Interviewer: The target is a CheW-like domain-containing protein from Pseudomonadota: MANDIRAVLIPIETDRKLLLPNAMVAEVMAMRSVDDSDVDEDWILGTVLWRGWDIPLIDYGLLTGYQNDEPTALASTDNIAVLKCINHPEDLPYFAVLSRGIPKLQLVSRGDIQLHEEKDVNHHAIASLVSIEDEMADIPNMNYLETQLISLIGEPA

The starting minibinder is: MDPLDLLRYMAGEGQSDNRDYQAVIVDAKGNEYEATNENDLEHAIAYAAAVGDEEKEEEAFYRILFVPIPQ

Computed backbone of the complex, before any changes:
């Protein structure tokens, strides 16, 4: 009986990460070419080819306001984290999030993680704000992300 | 909701075979390196990047796969 969850912290900003269980992440790969999309949203960076599929790549930090004013340029040190959709997989099986560096592997116990209910959650893409080992992290709202991507990418150009 | 319970829910939805998942790094030559903690991941990535540089690869020099832990 394991009380712990193997998880990954995906860097989205200097002191802010996405926290996801390992089972939710299909792959993390080094930065590669991003094809433009027809979608006029600055947080949708375009699509990347992954295992023969074109999947959307998003800038979660820009979406949630951690990166203000304008998109930060993509760097060769960035990574692409491919996530499994859990709410609407028949419509969108995977999408990718931009990682601003190397992800961190983390074993999460109940005593290691603390909810930040006192801070306003100010974006629908954030399910919980937590701290773990002195780092701030978001647990993302996967349903919101999946629903937004399905709606925006499925729209006629 | 308790954040650990949320993570467990998400993990359950991501698991098709009721198994836990581990990170495996794959370099430009296709060699695999298992990683189970932060130090292993950083060292494996640095090694894989060095292999990519030696091979003069034009694109990504490594991949991090999340695969079921063997039983």

Where do they meet?

Designer: The binder's first helix lies against target Leu19, Pro21 and Ile139, its second helix meets target Ile102 to Leu105, and its third strand pairs with the target strand at Val28. All structures and outcomes here are computed, with no experimental confirmation.

Interviewer: Each step alters the current lead, initially the starting binder. Is p.Ile64Thr predicted to weaken binding?

Designer: Yes, greatly, leaving no reliable pose. Binder Ile64 packs against target Val28 and shares a backbone hydrogen bond with it. Threonine could still make that bond, so the loss of hydrophobic bulk probably matters.

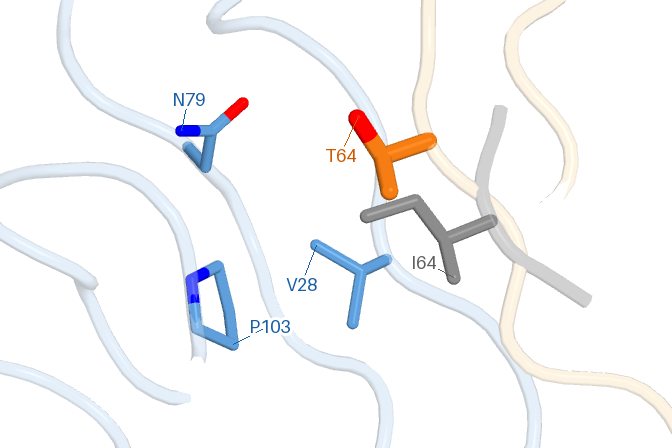
p.Ile64Thr near target Val28, Asn79 and Pro103, with the old side chain gray, the new orange and target residues blue. Each close-up shows one of several predicted models, with close polar atoms joined by dashes; the text counts only contacts that most of the models share.

Interviewer: Is the binder expected to attach better after p.Gln15Asn?

Designer: No, about as before. Either amide in this loop only grazes target Ala23, so shortening it has little to disturb.

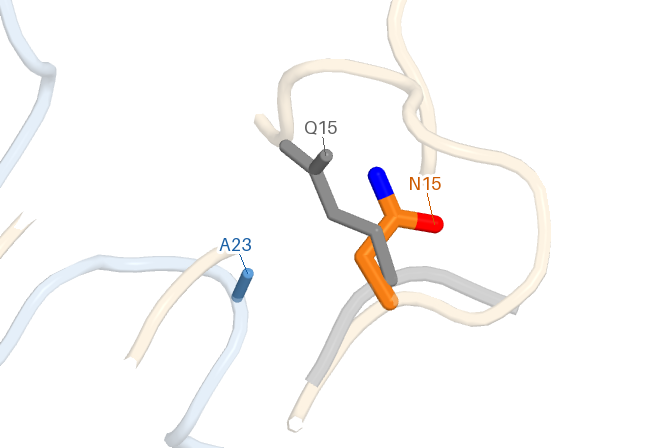
p.Gln15Asn beside target Ala23.

Interviewer: Does p.Ile45Trp + p.Ile64Gln make a better predicted binder?

Designer: No, a far worse one, with no dependable placement. Binder Ile45 originally rests on target Ile102, where tryptophan might crowd. Position 64 again turns polar, which could suffice, but the effects aren't separated.

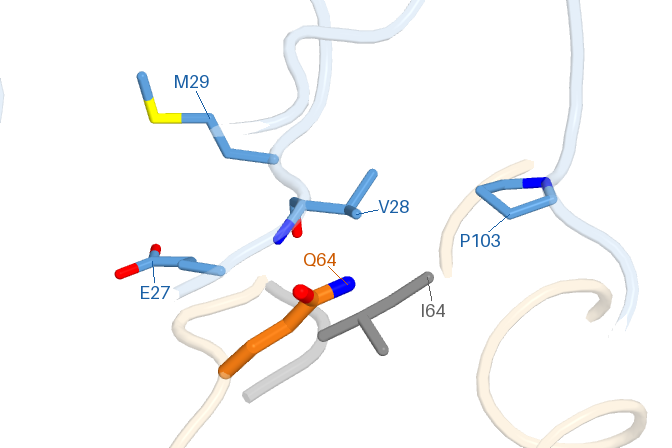
p.Ile64Gln overlaid on the earlier pose, near target Glu27, Val28 and Pro103.

Interviewer: Tighter or looser modelled binding after p.Asn37Glu + p.Glu57Gln?

Designer: Neither, really. Loop position 37 trades a glancing touch on target Leu105 for packing against target Leu107, while 57 has no lasting contact either way. Both seem peripheral.

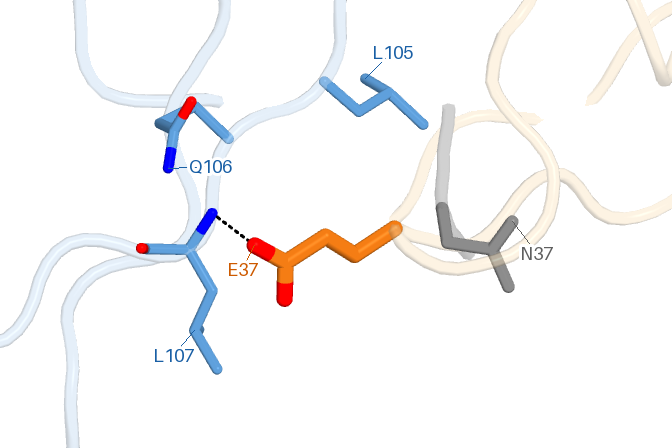
p.Asn37Glu near target Leu105, Gln106 and Leu107.

Interviewer: Is p.Asp5Asn + p.Phe66Glu predicted to bind less well than the current lead?

Designer: Yes, much less well, and its position becomes uncertain. Asparagine lacks the charge for binder Asp5's salt bridge with target Arg110. Glutamate replaces a ring nestled among target Val8, Asn22, Val25 and Leu105, a mostly oily setting. Either could be costly.

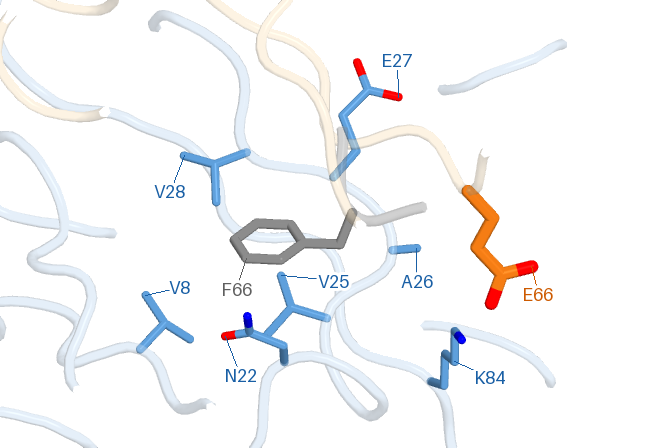
p.Phe66Glu overlaid on the earlier pose, near target Val8, Asn22 and Val25.

Interviewer: Does p.Met10Tyr + p.Arg63Tyr weaken computed binding?

Designer: No, it looks unaffected. Binder Tyr10 keeps methionine's contacts with target Pro21, Met24 and Ile139 and adds hydrogen bonds to the backbone of target Pro140 and Met142. Binder Tyr63 gives up a salt bridge with target Glu27 but avoids the like charge of target Arg51. Gains and losses may cancel.

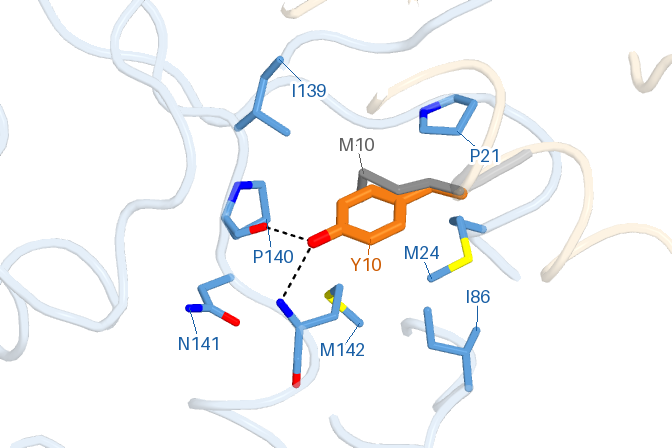
p.Met10Tyr near target Pro21, Met24, Pro140 and Met142.

Interviewer: Should the binder attach better after p.Phe66Trp?

Designer: No, the prediction is much the same. The larger ring still covers target Val8 and Val25, leaves Leu105 and reaches Val28. Position 66 also hydrogen-bonds to target Asn22 and Ala26. The site apparently accommodates the extra size without rewarding it.

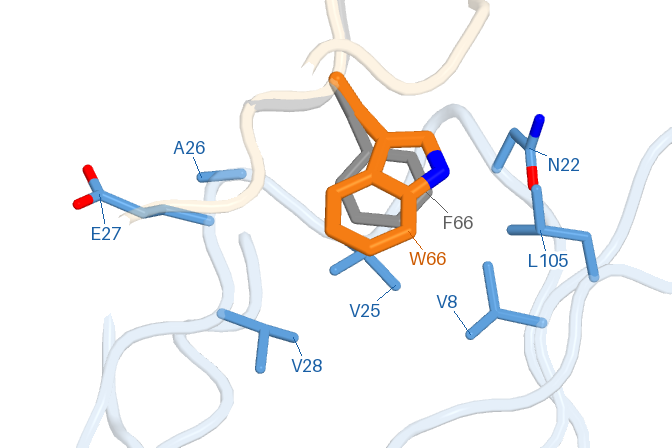
p.Phe66Trp near target Val8, Asn22, Val25 and Val28.

Interviewer: Does p.Tyr62Trp + p.Phe66Tyr make a better modelled binder?

Designer: No, it's no different. Binder position 62 exchanges a hydrogen bond with target Asn79 for a backbone one with target Ala30. Binder Tyr66 retains the hydrophobic packing and bonds to target Pro103's backbone. Again, an aromatic ring seems to suit.

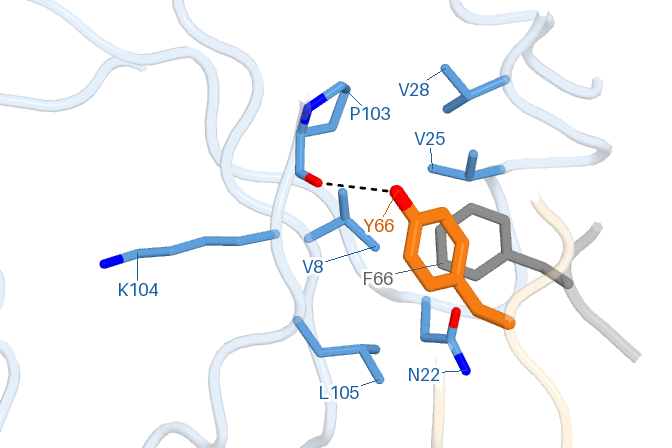
p.Phe66Tyr near target Val8, Val25, Pro103 and Leu105.

Interviewer: Tighter or looser predicted binding after p.Leu7Gly + p.Ala23Ile?

Designer: Much looser. Binder Leu7 sits against target Leu19 and Ile139, whereas glycine only brushes target Ile5, and binder Pro3 and Leu4 lose packing too. Binder position 23 touches target Leu105 either way. An emptied contact and a floppier helix are plausible causes, though neither change is isolated.

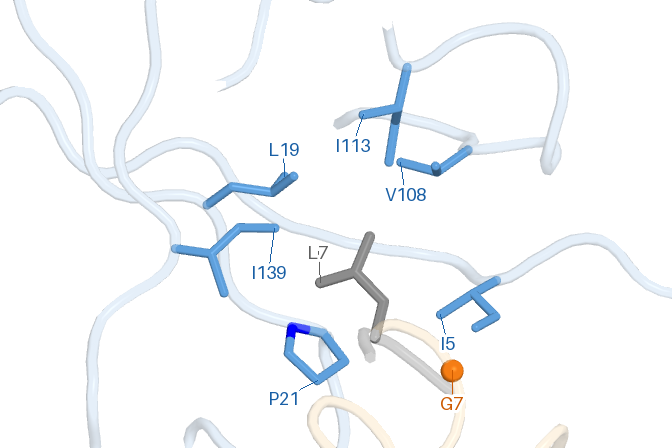
p.Leu7Gly near target Ile5, Leu19 and Ile139.

Interviewer: Is the p.Glu38Gln variant expected to bind less well than the current lead?

Designer: No, it binds better in the model and becomes the current lead. This second-helix residue still packs on target Lys104, and now hydrogen-bonds to the backbone of target Pro103 and Leu105. Unlike glutamate, glutamine can donate to backbone carbonyls, which may explain the gain.

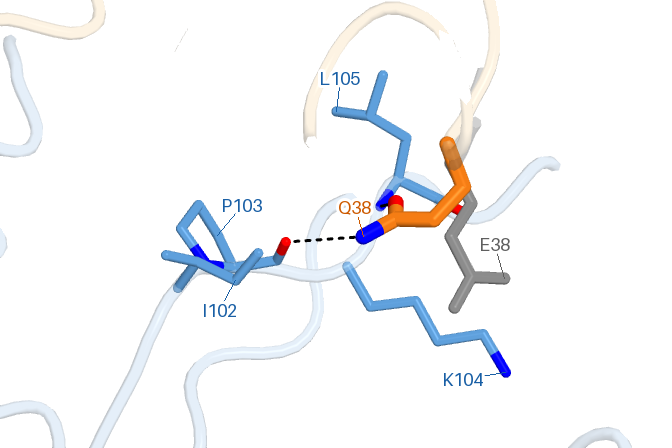
p.Glu38Gln near target Pro103, Lys104 and Leu105.

Interviewer: Does p.Arg8Gln + p.Ile69Leu weaken modelled binding?

Designer: Yes, it does. Binder Arg8 packs on target Asn3 and bonds to its backbone, while glutamine bonds to target Ala2 instead. Binder position 69 largely slips off target Arg6. Lost packing may outweigh removing a positive charge near target Arg110.

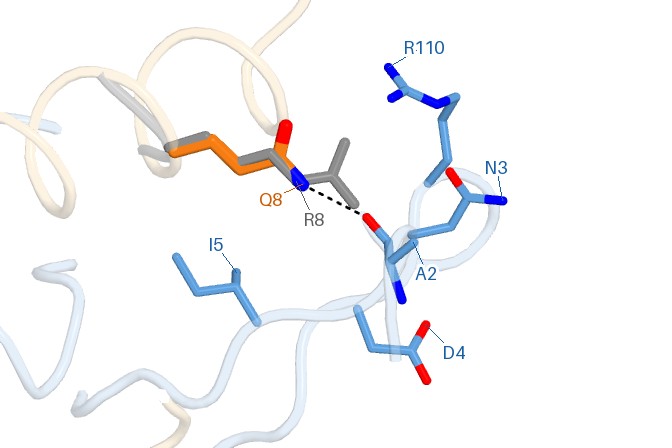
p.Arg8Gln near target Ala2, Asn3 and Arg110.

Interviewer: Is attachment predicted to improve after p.Gln38Glu + p.Phe61Glu?

Designer: No, it worsens. Binder position 38 loses its backbone hydrogen bonds and its packing on target Lys104, while 61 only skims target Ala30 before and after. That fits the earlier preference for glutamine, although Glu61 may contribute.

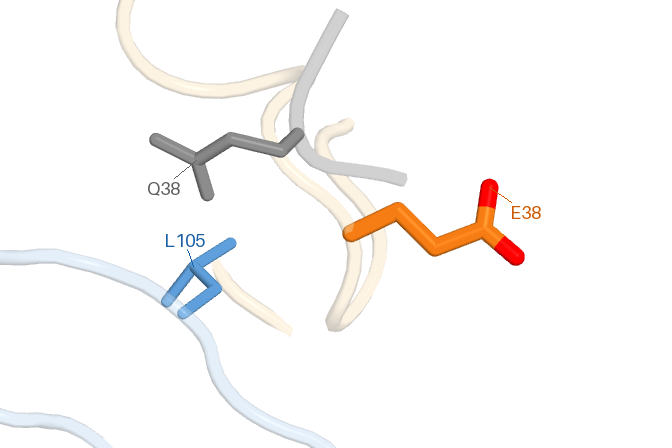
p.Gln38Glu near target Leu105, with the old binder overlaid on the new pose.

Interviewer: Does p.Leu41Arg make a better binder in the predictions?

Designer: No, a far worse one. Binder Leu41, on the second helix, packs against target Pro103 and Leu105. Arginine meets target Ile102 instead, and binder Tyr21 loses hold of target Asn22. A long, charged side chain probably fits this hydrophobic patch poorly.

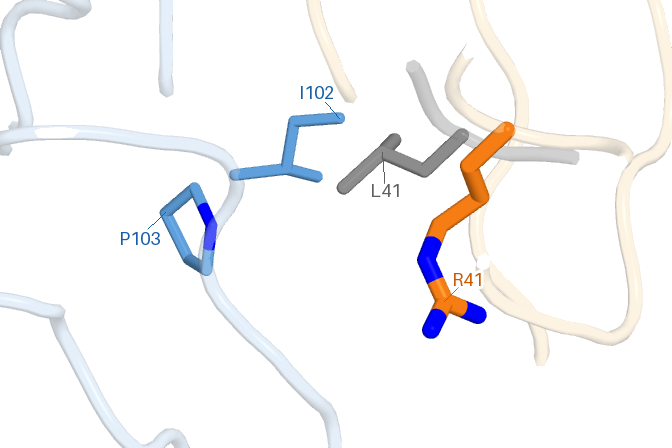
p.Leu41Arg near target Ile102 and Pro103, with the old binder overlaid on the new pose.

Interviewer: Tighter or looser computed binding after p.Ala11Leu?

Designer: Looser. Leucine keeps alanine's contact with target Pro21 and adds target Ile5, but binder Leu7 leaves target Leu20 and binder Met10 leaves target Ile139. The extra bulk may shift the first helix.

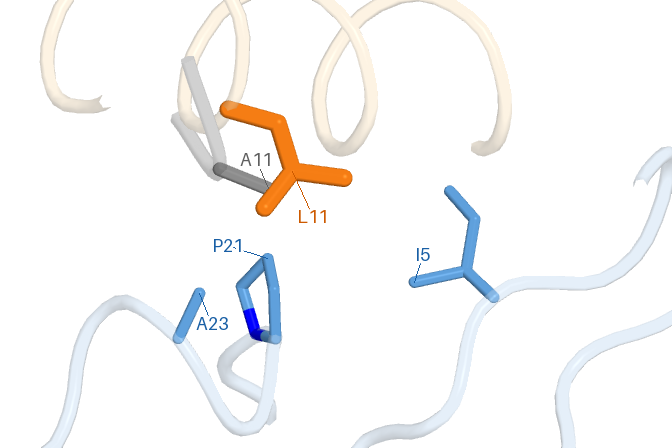
p.Ala11Leu near target Ile5, Pro21 and Ala23.

Interviewer: Is p.Leu41Glu predicted to bind less well than the current lead?

Designer: Yes, less well. Glutamate makes no persistent contact where leucine covers target Pro103 and Leu105, and binder Gln38 loses its bond to Pro103. Both charges fare badly here, suggesting that hydrophobicity is what counts.

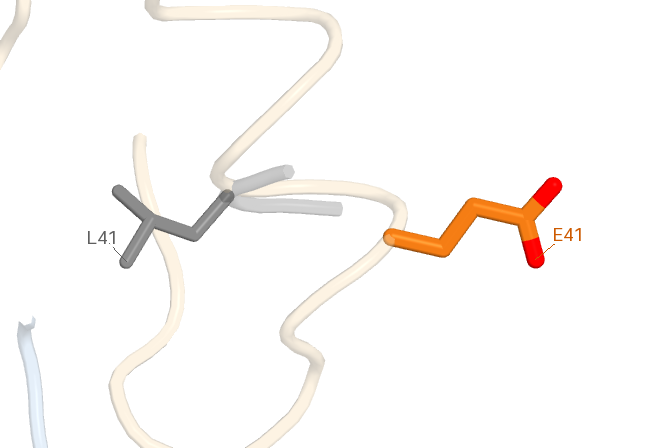
p.Leu41Glu, with the old binder overlaid on the new pose and no target residue near enough to draw.

Interviewer: Is p.Asp2Pro expected to weaken binding?

Designer: No, it looks unaffected. Binder Asp2's salt bridge with target Arg110 disappears and proline makes no regular contact. Perhaps binder Asp5, which pairs with the same arginine, is enough.

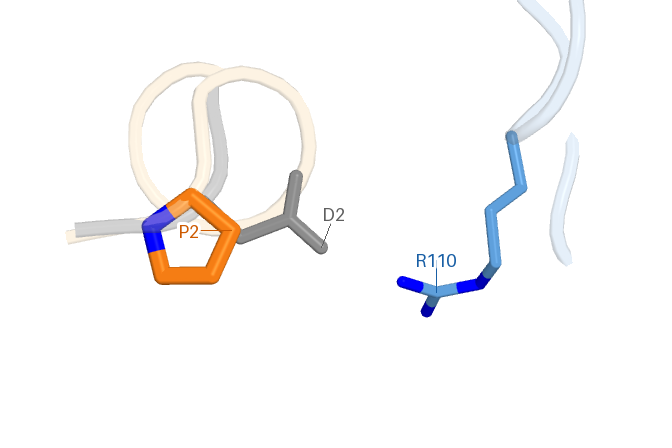
p.Asp2Pro beside target Arg110.

Interviewer: Does the binder attach better in the model after p.Glu13Leu + p.Thr36Leu?

Designer: Yes, it does, and both changes are kept. Binder Glu13 has no stable contact in the current lead, whereas leucine packs on hydrophobic target Ile86. Loop position 36 goes from grazing target Leu105 to a backbone hydrogen bond with target Arg6, which doesn't explain a need for leucine. Neither change can be credited alone.

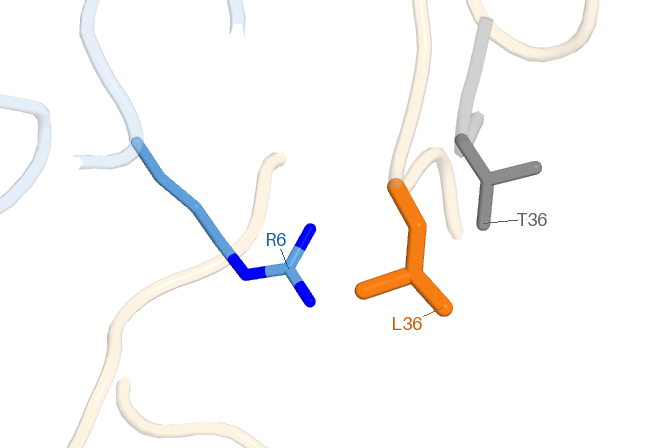
p.Thr36Leu beside target Arg6.

Interviewer: Which design comes out best overall?

Designer: The one carrying p.Glu13Leu + p.Thr36Leu + p.Glu38Gln, predicted to bind better than the start, with a confidently modelled interface: MDPLDLLRYMAGLGQSDNRDYQAVIVDAKGNEYEALNQNDLEHAIAYAAAVGDEEKEEEAFYRILFVPIPQ

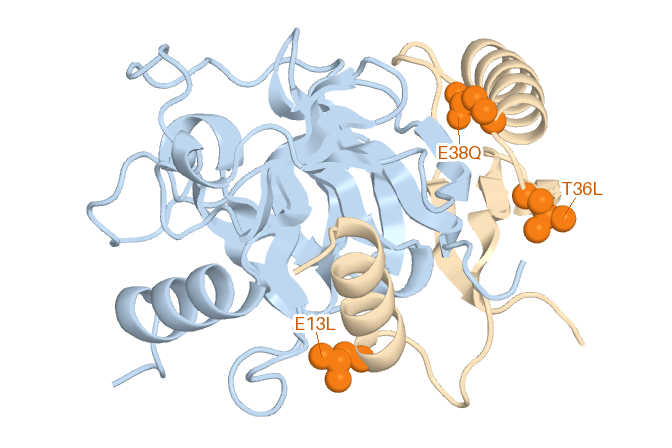
The final complex, with the target pale blue, the binder pale orange and side chains differing from the start as orange spheres.

Interviewer: What does this target want from a binder?

Designer: The predictions favor hydrophobic side chains at binder 41, against target Leu105, and at 64, where the strand pairs with target Val28. They favor small alanine at 11, facing target Pro21, and a hydrogen-bonding glutamine at 38. Paired changes suggest, less firmly, keeping leucine at 7, an aromatic at 66 and the leucines at 13 and 36. Positions 2, 15, 37 and 57 tolerate the changes tried. The predictions argue against charge at 41, polarity at 64 and bulk at 11, and probably against glycine at 7 or glutamate at 66.